# Edits to a minibinder against a bacterial FHA domain-containing protein

The target is an FHA domain-containing protein from a Deltaproteobacteria bacterium.

Target sequence: MRFRLRNFTDKNLYPLTGLLKQIGRGMDCDIVIADPAVSRLHARLEKSGEGWVIVDLESRNGTKVNGESVREKILNPGDVIQIGGTSLKFEIDDQAEDPGESTRAGQNQAETPGVFSRLFPRKNKK

Starting binder sequence: QEFERFMRFLKRFLREFNREYDEVERSGEASRAELAELQRFYRELYRLDERPPELNYYQYLESYPNSPLFRRFVALFEEELAAERAAAQ

Structure prediction before any mutation:
């Protein structure tokens, strides 16, 4: 199951992929929010299990989820994140759902050795 | 100087890992336990990148929890460092 953020102000969508997304006013963030009340590095989203956790990075104005100030919170679909004057909805991204994780891609996935195979070289049981 | 190289390797590794994670998860190569371990490991390395210790490389290695993933990560760095030095000859 995949998730995204939806910005209420400009209606931009930010698919949540990988393991971490930085949110802030800074140009080097993964999710750039043009709001002067948002810190340059305001918060980050961390993959946790099948879902995501938001972590406030000691931002000037704090991070709220559903009106409650948080330092760290496991997000549920429908949660509304507030940073500065910006509200972002955490929601299911129905367009990105994978049809089945037990379905393997077969043998043509071998490009350069990936990070996972380099960290787990003993995975070759065959 | 060696620690600076380690931190550059760390930054590149984190970027590659972040890009590849979704494919690893979708492919079914990794068990749920392995995925959870990778997620924890990524977070630990990311926090190291955010707040590098004031220790040199060898002092840092002694202070980090002795985990199989971290030891393998260090080995990957040392392989790259050896390859860099060989290519510079």
């Amino acid at each position: 199951m995949r998730f995204r953020l939806r910005n209420f102000t400009d209606k931009n969508l930010y698919p949540l992929t990988g393991l971490l997304k930085q949110i802030g006013r800074g140009m080097d963030c993964d999710i750039v929010i043009a709001d002067p009340a948002v810190s340059r590095l305001h918060a980050r989203l961390e993959k946790s299990g099948e879902g995501w956790v938001i972590v406030d990075l000691e931002s000037r104005n704090g991070t709220k989820v559903n009106g409650e100030s948080v330092r760290e919170k496991i997000l549920n679909p429908g949660d509304v994140i507030q940073i500065g004057g910006t509200s972002l909805k955490f929601e299911i991204d129905d367009q990105a759902e994978d049809p089945g994780e037990s379905t393997r891609a077969g043998q043509n996935q071998a490009e350069t050795p990936g990070v996972f195979s380099r960290l787990f070289p003993r995975k070759n049981k065959k | 100087q060696e620690f600076e190289r380690f931190m550059r390797f760390l930054k590149r590794f984190l970027r590659e890992f972040n890009r590849e994670y979704d494919e690893v998860e979708r492919s079914g190569e990794a068990s749920r336990a392995e995925l959870a371990e990778l997620q924890r490991f990524y977070r630990e390395l990311y926090r190291l990148d955010e707040r590098p210790p004031e220790l040199n490389y060898y002092q840092y290695l002694e202070s980090y929890p002795n985990s199989p993933l971290f030891r393998r990560f260090v080995a990957l760095f040392e392989e790259e460092l050896a390859a860099e030095r060989a290519a510079a000859q």

All structures and binding effects described here are computed predictions, not experimental observations.

Design 1. A30I+R47Q is computed to be unfavorable relative to the starting binder, which remains the incumbent. In the incumbent, A30 sits in a loop against target F116, and R47 in helix 2 lies near the like-charged target R44. Glutamine should ease that repulsion, while isoleucine adds bulk to the loop. The variant has no reliable pose, so neither edit can be singled out.

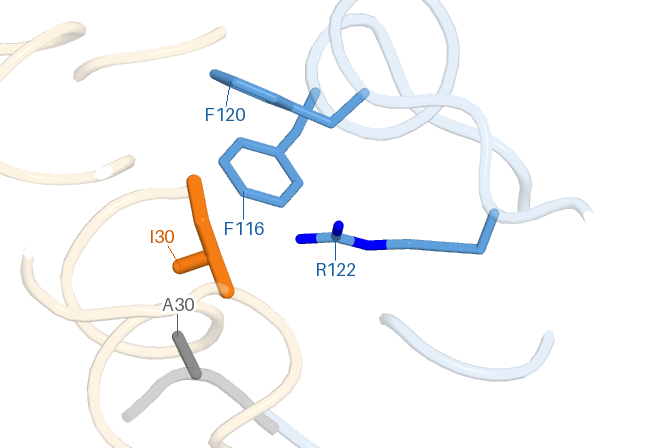
Binder edit A30I near target F116, F120 and R122, with the old side chain gray, the new one orange and target residues blue. Here and below, any dashes link polar atoms that lie close in one sampled model; the text goes by what most predictions agree on, which may be fewer bonds.

Design 2. For E16S+R43E, the computed effect is strongly unfavorable. E16 in helix 1 only grazes target V115 and R118, whereas R43 in helix 2 rests against target E46 and hydrogen-bonds to the backbone of target K47. The new contacts cannot be placed with confidence. Glutamate at 43 is the likelier problem, since it cannot donate that hydrogen bond and would put one acid beside another.

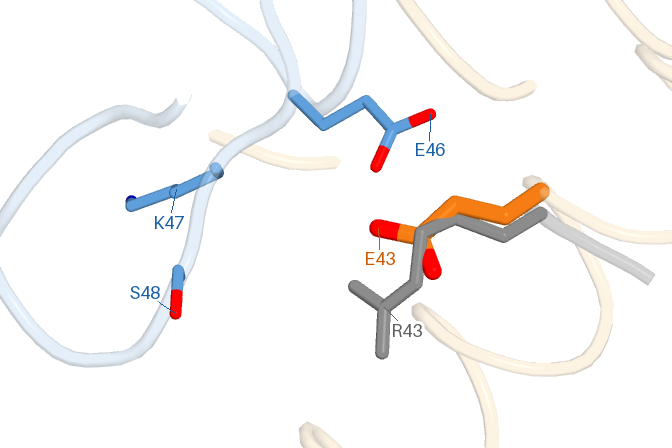
Binder edit R43E near target E46, K47 and S48.

Design 3. S27T+F41W is computed to be unfavorable. S27 in helix 1 has no consistent target contact, and F41 in helix 2 lies against target L119. Tryptophan may be too large for that space, but without a dependable pose this remains conjecture.

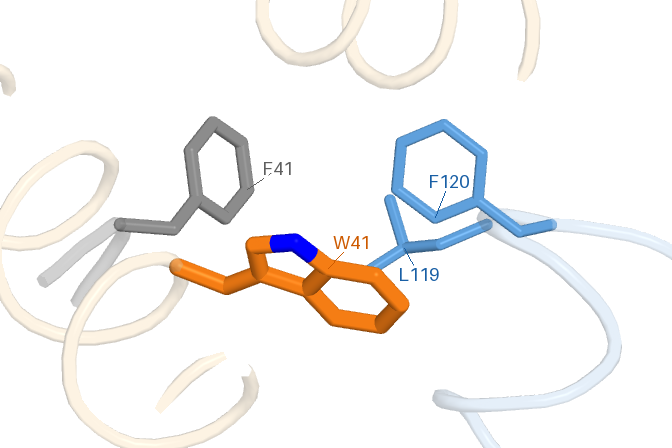
Binder edit F41W near target L119 and F120.

Design 4. F17A+E20D is computed to be favorable and becomes the incumbent. Both edits shorten side chains in helix 1. F17 packs against target L19, V115 and L119, while A17 only brushes L19 and V115. E20 contacts target G114 and V115 and hydrogen-bonds to the V115 backbone, while D20 keeps only a light touch on V115. Elsewhere, binder R26 gains target P99, binder E25 loses its salt bridge to target K47, and binder L38 leaves target F116. These mostly reduced contacts do not explain the gain, although smaller residues might let the target helix around V115 settle more easily.

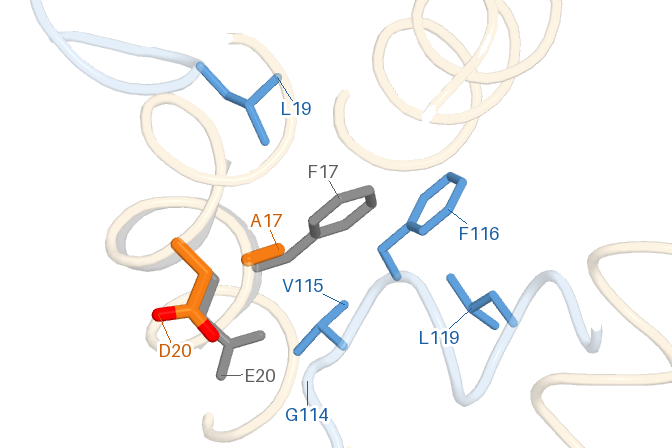
Binder edits F17A+E20D near target L19, G114, V115, F116 and L119.

Design 5. The computed effect of Y46V+L76I is favorable, and both edits carry forward. In helix 2, Y46 packs against target L20 and hydrogen-bonds to target Q22. V46 gives up that bond but keeps L20 and adds target R44. In helix 4, I76 touches target R118 and L119, as L76 does. The pose shifts: binder F9, F13 and E16 gain target V115, F116 and G114, respectively, while binder A30 and E34 leave F116 and E34 loses a salt bridge to target R122. A compact valine may allow closer seating on the target strands, though its contribution is not isolated.

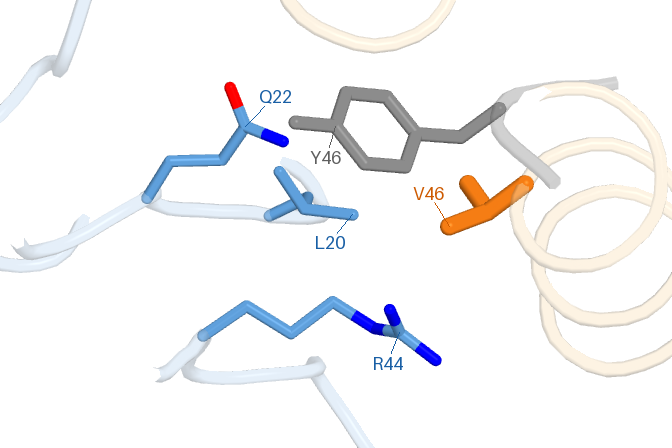
Binder edit Y46V near target L20, Q22 and R44.

Design 6. A36L+E50Q, both in helix 2, is computed to be strongly unfavorable. In the incumbent, A36 makes no lasting target contact and E50 forms a salt bridge with target R44. The edits add hydrophobic bulk at one site and remove the charge at the other. No trustworthy pose emerges to show which matters.

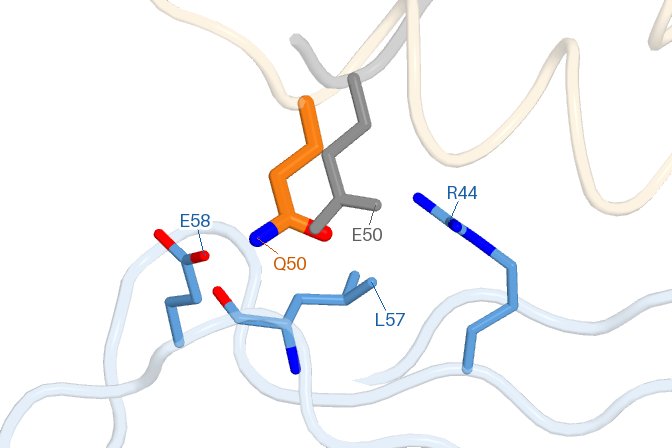
Binder edit E50Q near target R44, L57 and E58.

Design 7. E50V+R72L also has a strongly unfavorable computed effect, and its pose is uncertain. Valine can form neither a salt bridge nor a side-chain hydrogen bond with target R44. R72 in helix 4 only skims target L119 in the incumbent, but hydrogen-bonds to its backbone in the starting binder, which leucine cannot do. Losing either polar group could contribute.

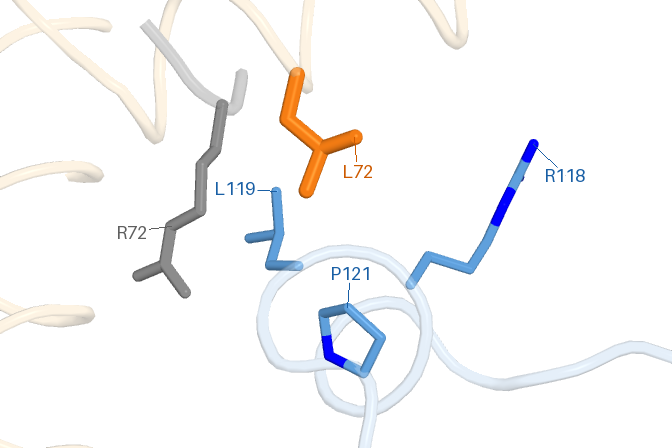
Binder edit R72L near target R118, L119 and P121.

Design 8. With R12I+R19T, the computed change is highly unfavorable. Both arginines are in helix 1, where R12 makes only glancing contact with target V115 and R19 has no regular partner on the target. These sparse contacts do not account for the result, and the variant cannot be positioned reliably.

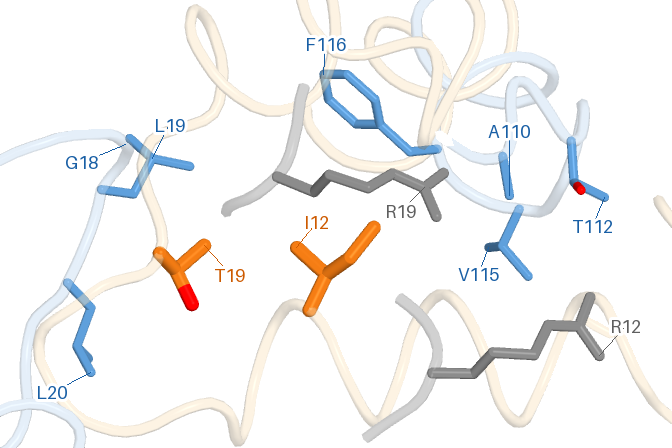
Binder edits R12I+R19T, laid onto the incumbent's pose, near target G18, L19, L20, V115 and F116.

Design 9. R12Y+I76L is computed to be strongly unfavorable, again without a credible pose. I76 rests on target R118 and L119, and the leucine replacing it makes those same contacts in design 4. Suspicion therefore leans toward position 12, which is also changed in design 8, although neither design tests it alone.

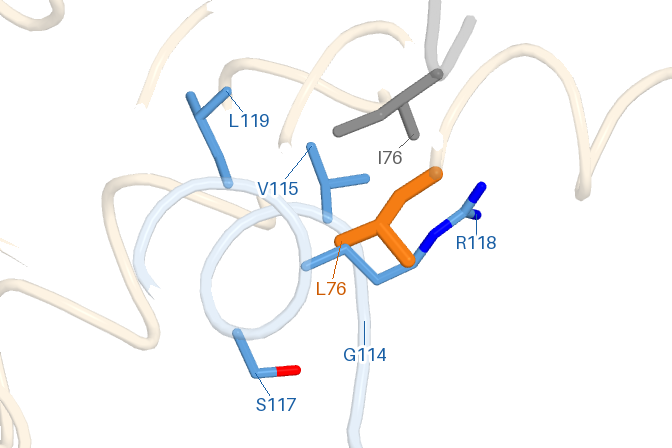
Binder edit I76L, laid onto the incumbent's pose, near target V115, R118 and L119.

Design 10. A30V+E50Q is computed to be favorable and replaces design 5 as the incumbent. A30 has no stable target contact, whereas V30 reaches from the loop to the ring of target F120, a suitable partner for a small hydrophobic side chain. Q50 exchanges the salt bridge with target R44 for a hydrogen bond. Binder D20 and V24 gain target P113 and binder E29 hydrogen-bonds to target T112, while the contacts that F9, F13 and E16 gain in design 5 disappear. Because design 6 also contains E50Q, the contrast suggests that A36L is harmful, that A30V is helpful, or both.

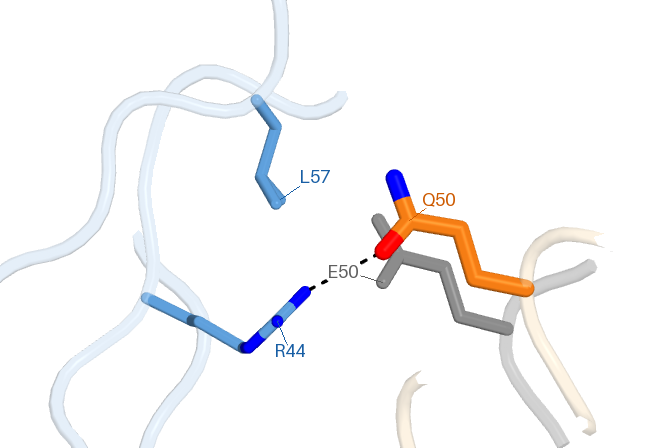
Binder edit E50Q near target R44 and L57.

Design 11. The pair A17I+E29Y is computed to be markedly unfavorable. A17 contacts target F116, and I17 adds target V115. In the loop, Y29 trades the hydrogen bond to target T112 for packing against target S117 and R122 and a hydrogen bond to the target F120 backbone. Binder Q39 also loses target K47. The added contacts may come at the cost of crowding the target helix.

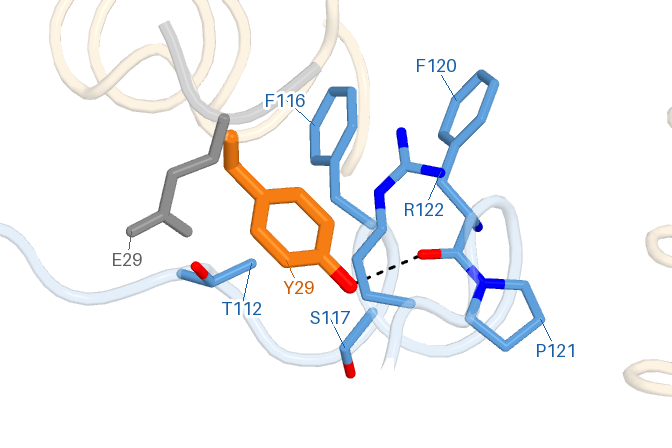
Binder edit E29Y near target T112, S117, F120 and R122.

Design 12. A17L+L69K is computed to be unfavorable. Like isoleucine, L17 touches both target V115 and F116. K69 in helix 4 keeps the leucine's contacts with target L119 and F120, but brings a charge to these hydrophobic partners, which may be costly. Binder E25 gains a salt bridge to target R2. Together with designs 4 and 11, the result suggests a preference for a small residue at 17, though each comparison includes another edit.

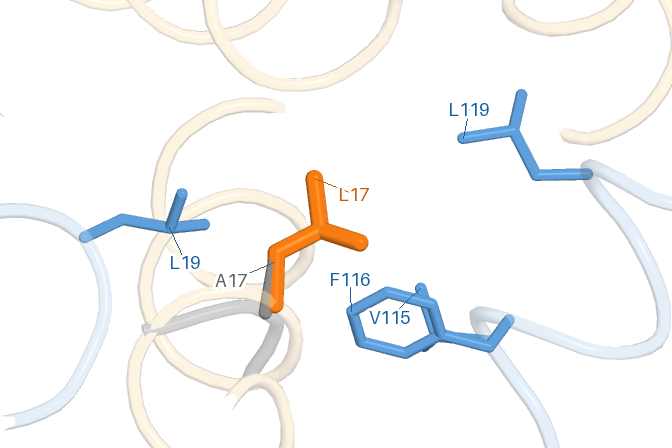
Binder edit A17L near target L19, V115, F116 and L119.

Design 13. A strongly unfavorable effect is computed for D20I+V30Y. D20 touches target P113 and F116, while I20 retains only F116. Y30 still packs against target F120 and adds hydrogen bonds to the backbone of F120 and P121. Binder F9, F13 and F73 gain contacts along the target helix, but binder V24, E29 and E34 lose target P113, T112 and F120, respectively. The bulkier residues appear to disturb the arrangement reached in design 10.

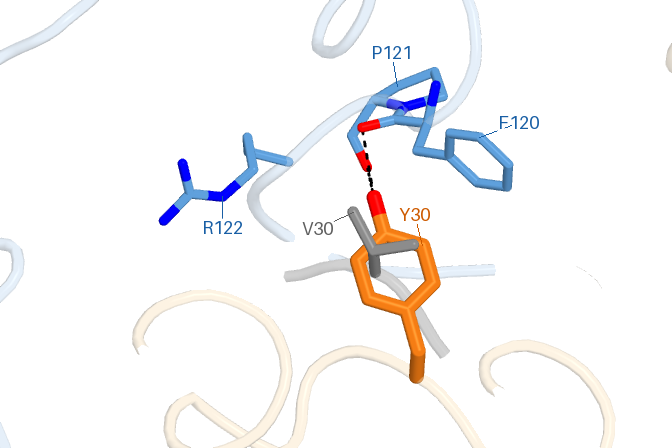
Binder edit V30Y near target F120, P121 and R122.

Design 14. E25P+E80H is computed to be highly unfavorable and yields no convincing pose. Binder E25 lies near the like-charged target E50, but proline, while removing that repulsion, probably distorts helix 1. E80 in helix 4 forms a salt bridge with target R118 that a mostly neutral histidine would not preserve.

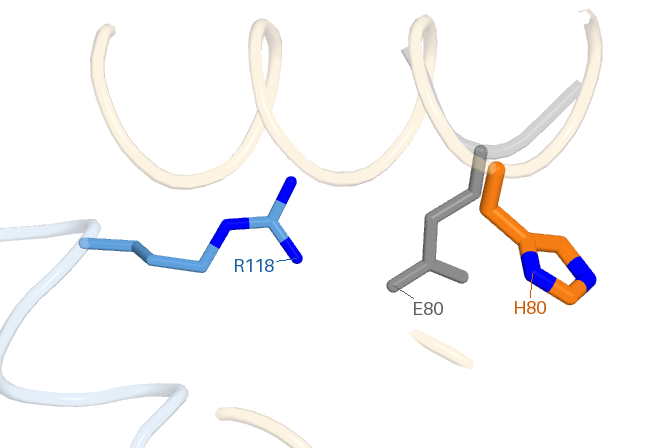
Binder edit E80H, laid onto the incumbent's pose, near target R118.

Design 15. The computed outcome of F13A+E23M, both in helix 1, is strongly unfavorable. F13 packs against target V115 and L119, whereas A13 scarcely reaches V115. Position 23 stays peripheral, brushing target N108 and P113 as glutamate and T112 as methionine. Binder Y21 gains target K47, but binder D20 and V24 lose target P113 and binder E29 loses its bond to target T112. Removing the aromatic support for the target helix is the more plausible cause.

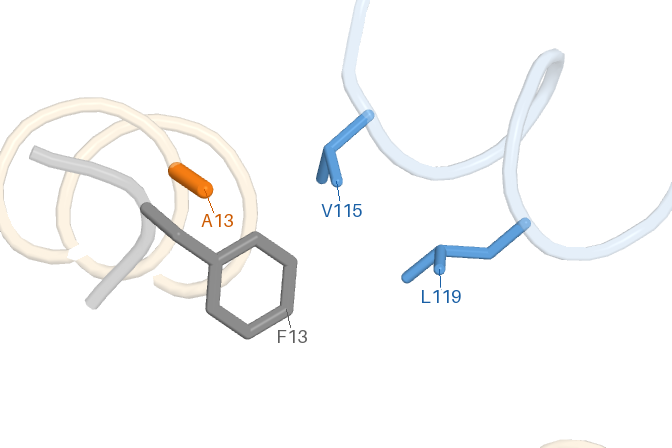
Binder edit F13A near target V115 and L119.

Design 16. Y21F+R47S is computed to be strongly unfavorable. In helix 1, F21 retains the tyrosine's contacts with target G18 and L19 but loses target F116. R47, despite its proximity to target R44, forms salt bridges with target E46 and E72, while S47 has no persistent contact. The pose shifts, and binder R43 gains a salt bridge to target E46 but loses its bond to the target K47 backbone. Binder E29 also releases target T112. With design 1, this hints that arginine at 47 is useful despite the nearby positive charge.

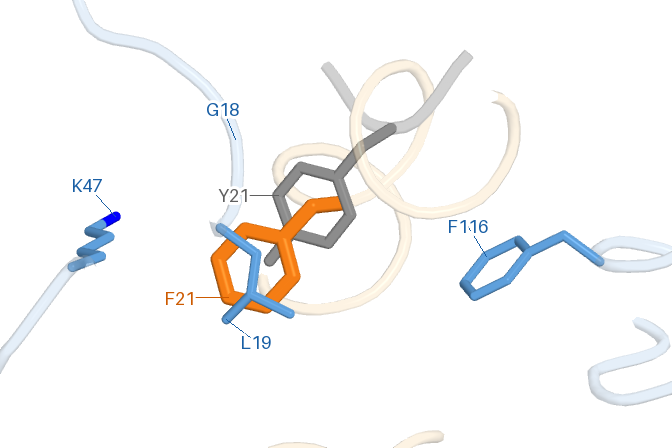
Binder edit Y21F near target G18, L19, K47 and F116.

The best overall is design 10, which carries F17A+E20D+A30V+Y46V+E50Q+L76I. Its predicted binding is much more favorable than that of the starting binder, and its interface is modelled with confidence.

Final binder sequence: QEFERFMRFLKRFLREANRDYDEVERSGEVSRAELAELQRFYRELVRLDQRPPELNYYQYLESYPNSPLFRRFVAIFEEELAAERAAAQ

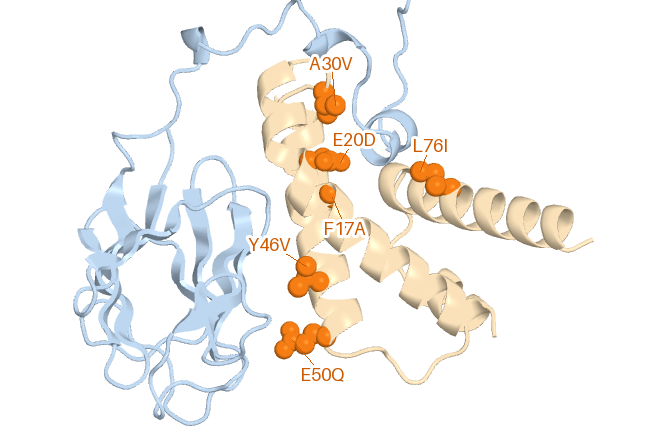
The final complex, with the target pale blue, the binder pale orange and side chains that differ from the start shown as orange spheres.

The predictions favor a binder that holds the target's V115, F116, L119 and F120 with hydrophobic side chains, supplied by binder F13, V24, V30, L38, L69 and I76. Small residues are preferred at binder positions 17 and 20, and binder E79 and E80 provide acids for target R118. On target G18 to L20, the favored arrangement has aromatic binder Y21 and Y42, a compact V46, and backbone hydrogen bonds from N18 and D22. Polar side chains complete the interface: binder Q39 and R43 bond to the target backbone at G49 and K47, binder R47 pairs with target E46 and E72, and binder E29, Q50 and R72 hydrogen-bond to target T112, R44 and L119, respectively.

Since edits are tested only in pairs, these preferences are inferences. The predictions argue against bulky replacements at binder positions 17, 20, 29, 30, 36 and 41, shrinking F13, a charge at 69, proline in helix 1, and removing the arginines at 12, 43, 47 or 72. Additional contacts alone do not ensure better predicted binding.